# Reading a minibinder's interface with PCu(A)C

The starting design is a 73-residue minibinder that lays two helices against the copper chaperone PCu(A)C from Gammaproteobacteria. Every structure described here is computed, and every gain, loss or lack of change is an estimate rather than a measurement.

Target sequence: MIGFSRFRVSTFLLVVLLASCVPAPEGPELTFEAAWIRAAPPGHGMTAGFGTLTNHGPDAIELVGFGSPTWADVSLHRTELVDGVSRMREVESLTVPADGSVELAPGGYHLMLMMPAGPAVPGDKVTVTMTTADGRTFLHEVPVERR

Starting design: EEEEEEEREFRRFLKEFQRMMKEGLEELREAARRGESEEAIARAVRRFLRRMRQFVDDNWDVIERYWERQQRQ

Co-folded model of the target and the binder:
Amino acid sequence: MIGFSRFRVSTFLLVVLLASCVPAPEGPELTFEAAWIRAAPPGHGMTAGFGTLTNHGPDAIELVGFGSPTWADVSLHRTELVDGVSRMREVESLTVPADGSVELAPGGYHLMLMMPAGPAVPGDKVTVTMTTADGRTFLHEVPVERR
Amino acid sequence: EEEEEEEREFRRFLKEFQRMMKEGLEELREAARRGESEEAIARAVRRFLRRMRQFVDDNWDVIERYWERQQRQ
């Protein structure tokens, strides 16, 4: 009685539809590459975000604001040595050089996120907004991961 | 053992963080109920968030040690 489990669904859809000649869409001027947010168990109320901010444009970008629709507070911080002791400090802005990048990594810069609207579990995506000094806003979809 | 001590340190941090958050949010709610101006409430929110960020910064080493141990399972 058994064993007639058909692999109907195992039939792939493997058709890589097309290496079409459609021109690649122009990407955003600022990207947040290899970005991730550390998973936070319910009730912890805070976490950190990491990745590489890459400026694909010819002018420097000065980031002056950070936010998210699902976290009440997002801020930029960096590690400093003070009297030989590692300390974390909030920074007000970050310049991403023209045609350059800035890493947000442990021991350097990182995003701090506080007061989530709901649980932050692996597989969730968080929208992170970044505002420039000249008034532009960039949105990034950042995965929550357990690393 | 050392693992138990790091977990206790993080739990002390977390308990205080949660207490500060609850107290700060209640103060903001009471200010709104008293009819304080939108500008005054906005300033109070900024002060509250700055205080919370500073507390996390001051305890970052405890937080990182806890997170690194959890990940190295």

The binder's first helix lies mostly along target loops: F10 and L14 meet target H44, F17 covers target G45, M46 and M114, and M21 touches target M115. The second helix crosses the target's strands. There, binder R53 forms salt bridges with target D73 and E90, W60 rests against target A48, M88 and H110, and W67 lies over target R38, M46, T47 and A48.

Each trial makes several substitutions in the parent, the best design so far, and is judged against it. Substitutions always refer to the binder.

## Trial 1

Q18K/L49M/R53K/D57R is predicted to be deleterious. Binder K53 keeps both salt bridges but loses contact with target S75, and K18 gives up a hydrogen bond to the backbone of target G43. Binder R57 gains a salt bridge to target E90, and M49 reaches target M115. The losses may outweigh these gains, though the contacts show no clear culprit.

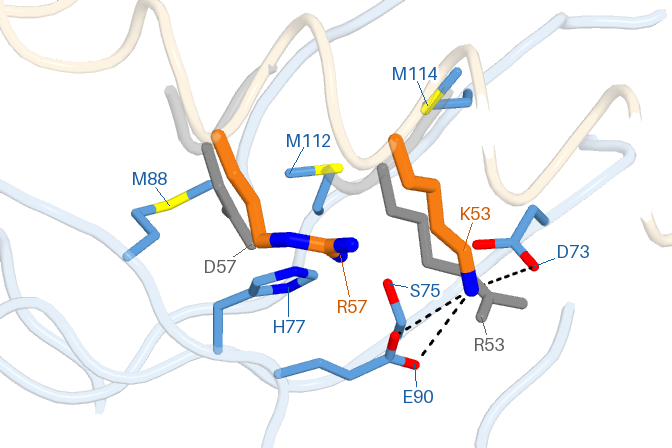
R53K and D57R, with old side chains in gray, new ones in orange, and target residues including D73, H77 and E90 in blue. In every panel, a dashed line is a polar contact in that particular model; the text counts only contacts that most of the models share.

## Trial 2

The prediction for F10M/M52T/R53S/Y66L is strongly deleterious. The variant cannot be placed reliably on the target, so only the old contacts offer clues. Serine has neither the charge nor the reach that lets binder R53 bridge target D73 and E90, and a short threonine may miss target M114, which binder M52 touches.

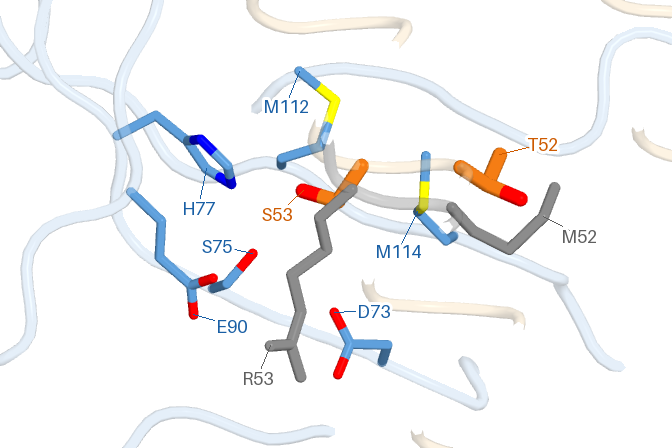
R53S and M52T near target D73, E90 and M114.

## Trial 3

F10E/L49M/I63P/Q71E comes out as deleterious in the prediction. Binder E10 lets go of target H44, and P63 only grazes target M46, where isoleucine sat snugly. Proline also lacks the backbone NH that a helix needs, so it may distort the stretch between the binder's tryptophans. A new salt bridge from binder E71 to target R38 does not rescue the set.

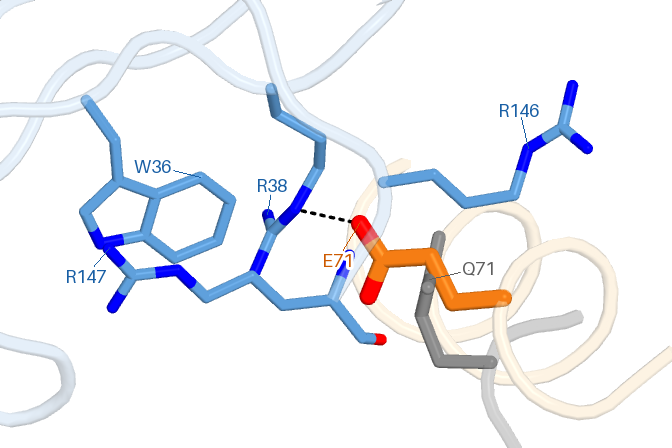
Q71E beside target W36, R38, R146 and R147.

## Trial 4

Together, L14E/L49I/Q70H/Q71Y are predicted to be deleterious. Binder Y71 trades glutamine's hold on target R147 for contacts with target R38, A39 and R146. Binder E14 and H70 add hydrogen bonds to target H44 and R146, respectively, while R53 loses touch with target M112. With so much exchanged, the contacts leave the decline unexplained.

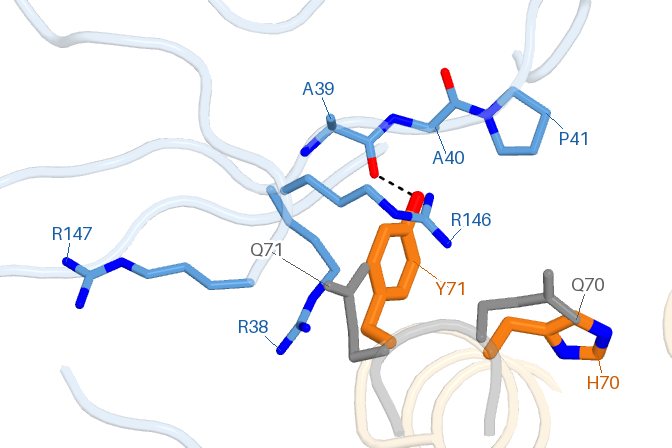
Q71Y and Q70H with target R38, A39, R146 and R147.

## Trial 5

A strongly deleterious effect is predicted for F10L/L14Y/M52Y/Q71R, and no dependable arrangement of the complex emerges. In the parent, flexible binder M52 lies against target M114, where a rigid ring may not fit. The binder's contacts with target H44 and R147 could also be disturbed.

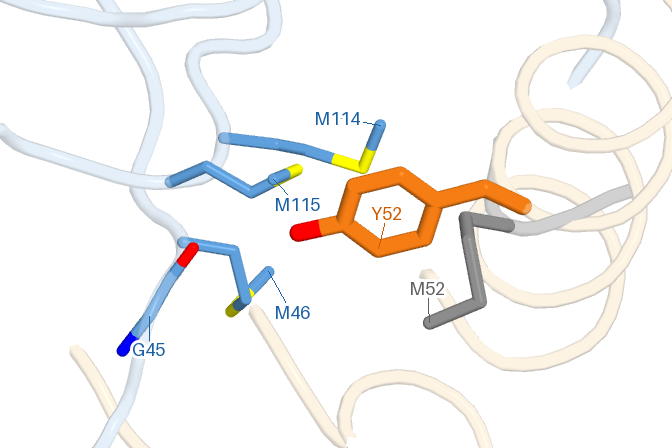
M52Y laid onto the parent's pose, near target G45, M46, M114 and M115.

## Trial 6

F10H/Q18I/R53M/E64M is predicted to be deleterious. Binder M53 finds nonpolar company in target M88, M112 and M114, but cannot pair with the acidic D73 and E90. Binder I18 loses the hydrogen bond to target G43, and H10 leaves target H44. Extra hydrophobic contact seems a poor exchange for these interactions.

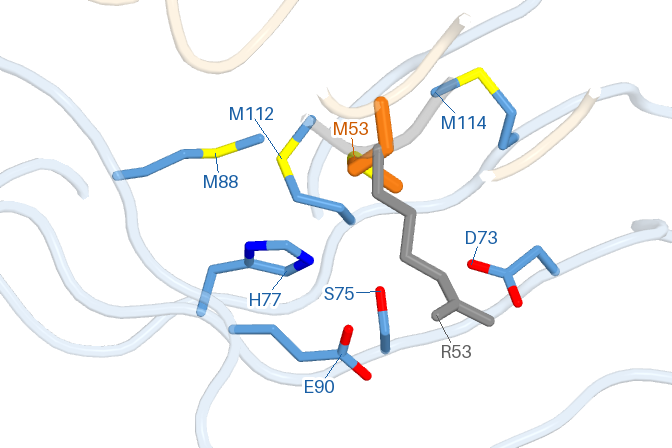
R53M among target D73, H77, M88, E90, M112 and M114.

## Trial 7

Trimming side chains with M21G/F48A/Y66A has a deleterious predicted effect. Binder M21 and F48 both touch target M115 in the parent, and none of the small replacements keeps a lasting contact with the target. Binder M52 now reaches target M115, but that methionine is probably less well covered, and glycine may also loosen the first helix.

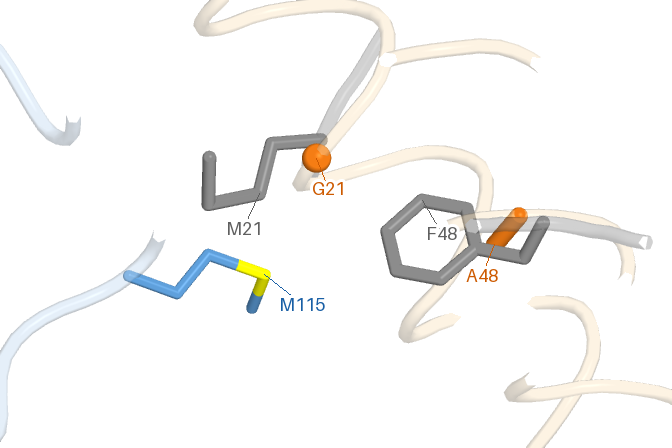
M21G and F48A beside target M115.

## Trial 8

For F10L/F17Q/D58N/Q71E, the predicted effect is deleterious. The ring of binder F17 spans target G45, M46 and M114, whereas glutamine merely brushes the first two, and neighboring Q18 loses its hydrogen bond to target G43. A polar amide is probably ill suited to this methionine-rich patch. Binder E71 again pairs with target R38 without saving the variant.

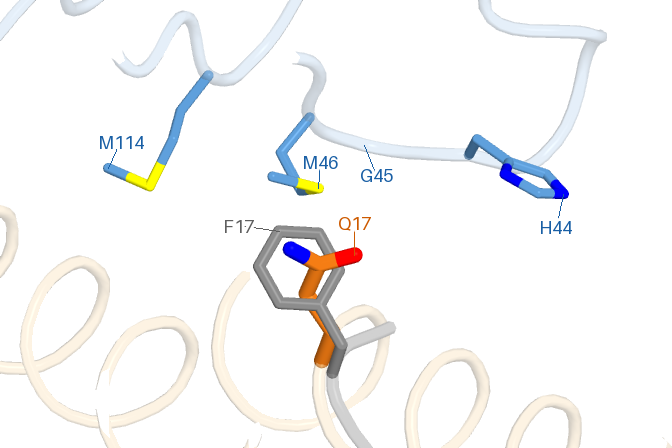
F17Q against target H44, G45, M46 and M114.

## Trial 9

M52W/R53Q/W67E is predicted to be strongly deleterious. The binder's position becomes uncertain, and there are several plausible causes. Its residue 52 grows bulkier beside target M114, residue 53 loses the charge that complements target D73 and E90, and residue 67 offers a carboxylate where a broad ring covered target M46 and A48.

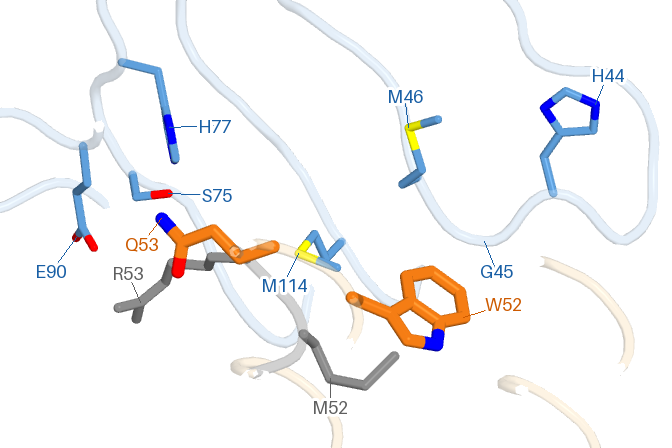
R53Q and M52W with target residues including M46, S75, E90 and M114.

## Trial 10

L49R/W60K/I63L/W67E also has a strongly deleterious prediction, with no trustworthy model of the complex. Both binder tryptophans become charged residues. Their rings cover a largely nonpolar surface that includes target M46, A48 and M88, where burying charges would probably be costly.

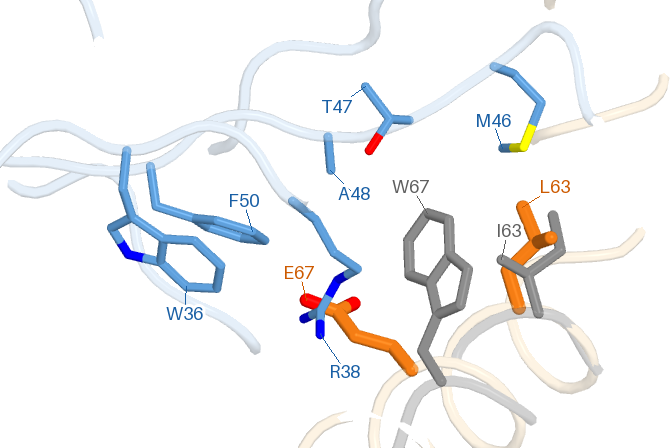
W67E and I63L superimposed on the parent's pose, near target R38, M46, T47 and A48.

## Trial 11

The aromatic substitutions F10W/E64Y/W67F are predicted to be strongly deleterious. Binder F67 still touches target R38 but loses M46, T47 and A48. New contacts from binder W10 to target M46 and from Y64 to target P106 do not compensate. This suggests that aromatic character alone is insufficient at position 67, and that tryptophan's larger ring system matters.

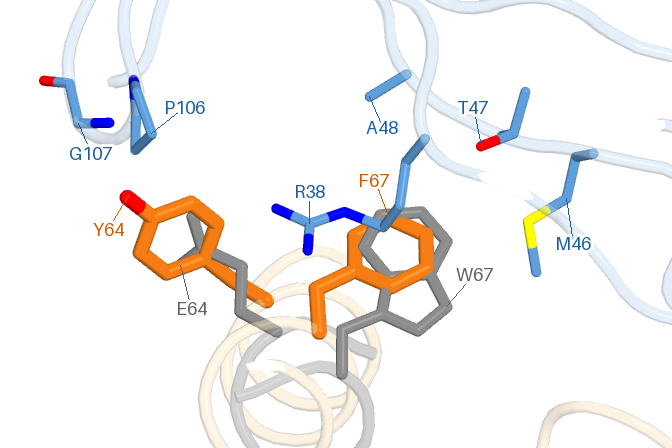
W67F and E64Y with target R38, M46, T47, A48 and P106.

## Trial 12

With R53T/V56M/W67Y, the prediction is again strongly deleterious. Binder Y67 stays against target R38 and hydrogen-bonds to target H44, but like phenylalanine it abandons the target strand from M46 to A48. Binder T53 also loses both salt bridges. Although M56 touches more of the target's methionines, that apparently cannot make up for two weakened anchors.

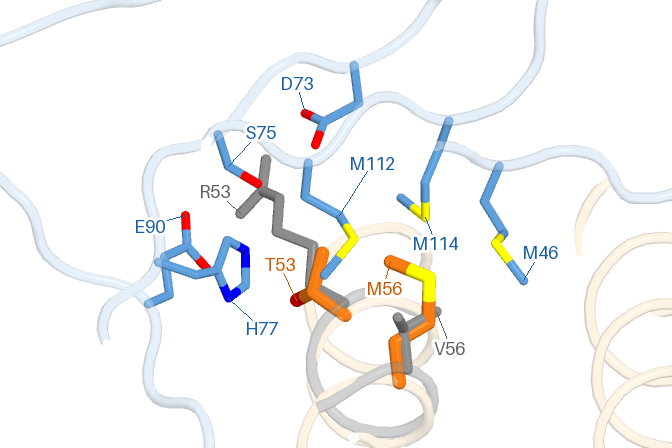
R53T and V56M facing target M46, D73, E90, M112 and M114.

## Trial 13

L49Y/V56P/W67D/Q71A is predicted to be highly deleterious, and the variant settles into no reliable position. A small, charged aspartate is unlikely to replace the surface of binder W67, while alanine cannot make Q71's side-chain hydrogen bond to target R147. Proline within the second helix may add to the damage.

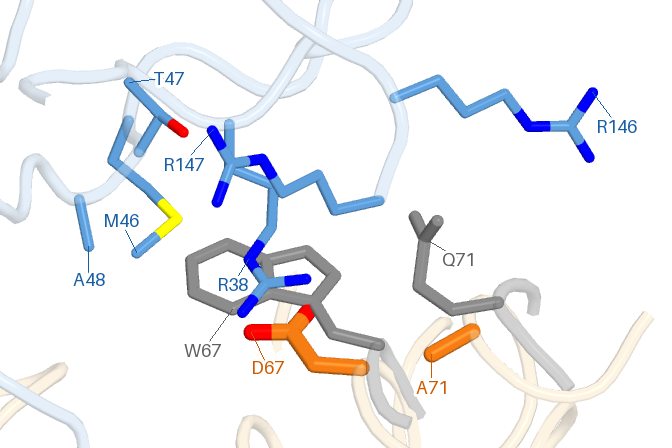
W67D and Q71A laid onto the parent's pose, beside target R38, M46, A48 and R147.

## Trial 14

The predicted outcome of F10T/R53F/W60V/W67Y is strongly deleterious. The complex is too uncertain for new contacts to be read. Removing the binder's charge opposite target D73 and E90 while shrinking both tryptophans probably strips the second helix of its main attachments. The starting design remains the parent.

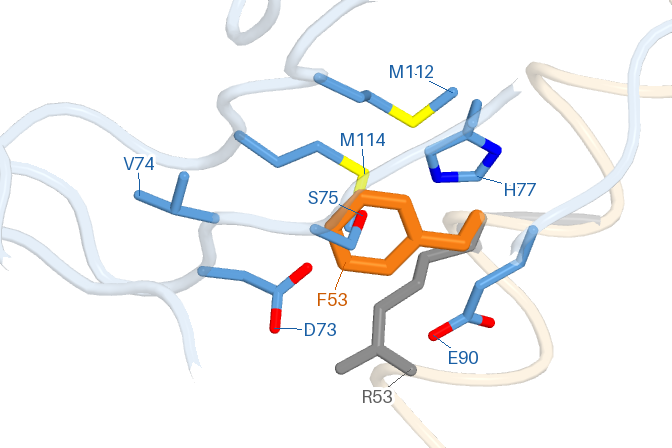
R53F placed on the parent's pose, near target D73, S75, H77 and E90.

## Trial 15

L14N/L49K/R50K/D57E is predicted to be beneficial, and it becomes the new parent. Where binder L49 simply leaned on target D73, K49 adds a salt bridge to it and a hydrogen bond to the backbone of target A72. Binder K50 pairs with target E90, and N14 exchanges leucine's contact with target H44 for a hydrogen bond to the backbone of target G43.

Binder E57 reaches the backbone of target E90, although this brings two negative charges close together. Better polar matching around the acidic patch plausibly explains the gain, but no single substitution can take the credit.

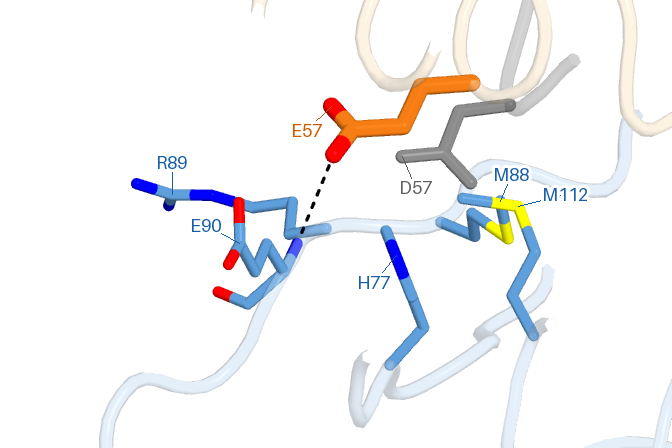
D57E beside target H77, M88, R89 and E90.

## Trial 16

Adding F13V/V56A/D61Q is predicted to be beneficial, and all three are carried forward. The substituted sites do not explain why: binder V13 and A56 only skim target methionines that their predecessors touched firmly, and Q61 meets target V85 as aspartate did.

Elsewhere, binder F17 gains contact with target M115, W60 hydrogen-bonds to target S86, and the backbone of W67 bonds to target R38, while binder M52 and R53 lose methionine contacts. Smaller side chains may let the helices settle differently.

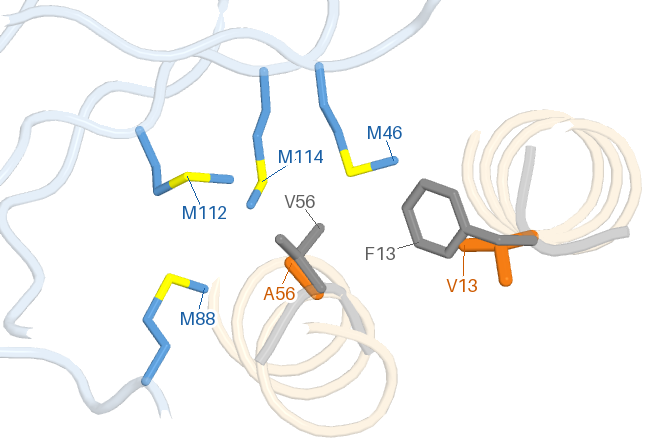
V56A and F13V with target M46, M88, M112 and M114.

## Trial 17

Against this parent, K50R/A56E/Q61R/Q71E is predicted to be strongly deleterious. Binder E56 presses a carboxylate against target M88 and M112, probably a poor setting for a charge. Nearby, binder W60 loses its hydrogen bond to target T79 and its packing against target S86 and R87. Binder E71 forms a salt bridge with target R38 but no longer touches target R147.

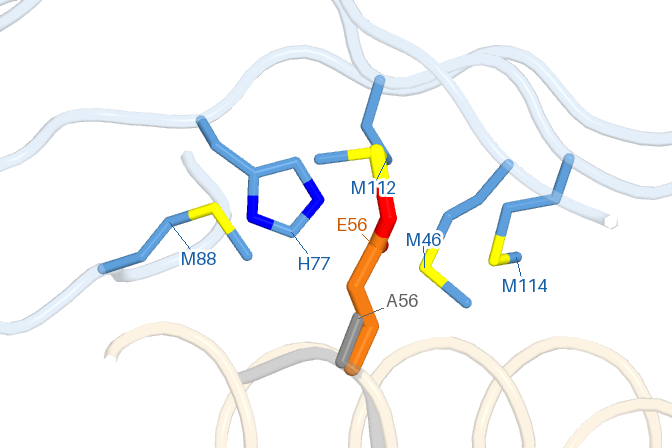
A56E among target M46, H77, M88, M112 and M114.

## Trial 18

E6I/E7V/E23A is predicted to be neutral, so the parent stays. None of these binder positions makes a persistent contact with the target before or after substitution, which probably explains the tolerance. Elsewhere, binder M52 gains contact with target M115, and W67 loses its backbone hydrogen bond to target R38.

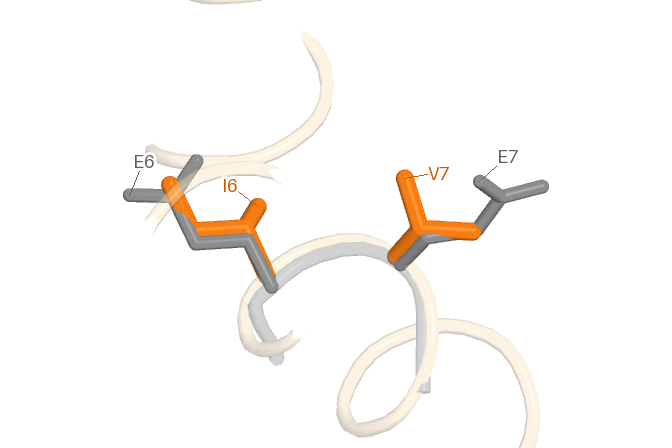
E6I and E7V, with no target residue close enough to be drawn.

## The final design

The best design comes from trial 16 and carries F13V/L14N/L49K/R50K/V56A/D57E/D61Q. It is predicted to improve on the start, and its interface is modelled with confidence.

Final sequence: EEEEEEEREFRRVNKEFQRMMKEGLEELREAARRGESEEAIARAVRRFKKRMRQFAEDNWQVIERYWERQQRQ

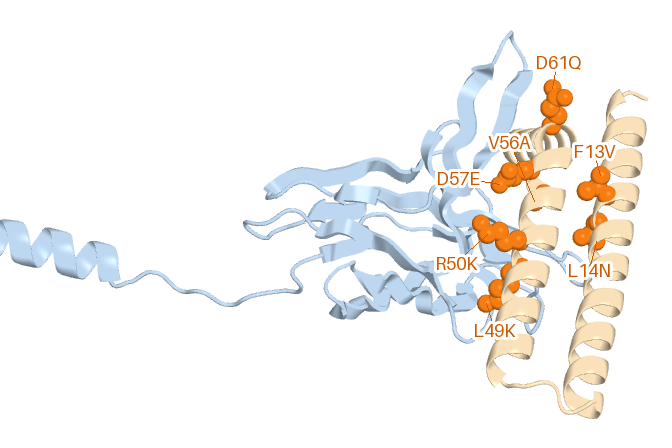
The whole final complex, with the target in pale blue, the binder in pale orange, and side chains that differ from the start as orange spheres.

## What this target wants from a binder

The predictions favor large nonpolar side chains over the target's methionine-rich face, though every lesson here is inferred from grouped substitutions. The clearest case is binder W67, over target R38 and M46 to A48: every set replacing it is strongly deleterious, even with phenylalanine or tyrosine. Binder W60 covers target M88 and H110 and hydrogen-bonds to target T79 and S86, but is never replaced independently of W67. Binder F17, M21 and F48 surround target M115, and F10 rests on target H44. Binder M52 also seems worth keeping, although it is not among the final contacts.

Around that core, the predictions favor matched polar groups. Arginine at binder position 53 bridges target D73 and E90, with K49 beside target A72 and D73, and E57 at target H77. The amides of binder N14 and Q18 bond to the target backbone around G43, while Q71 engages target R38 and R147.

The predictions disfavor proline in the second helix and charges at binder positions 56, 60 and 67. At position 56, a small alanine appears sufficient. They also caution against trusting a salt bridge alone: Q71E pairs with target R38 each time it appears, yet every set containing it is predicted to be deleterious.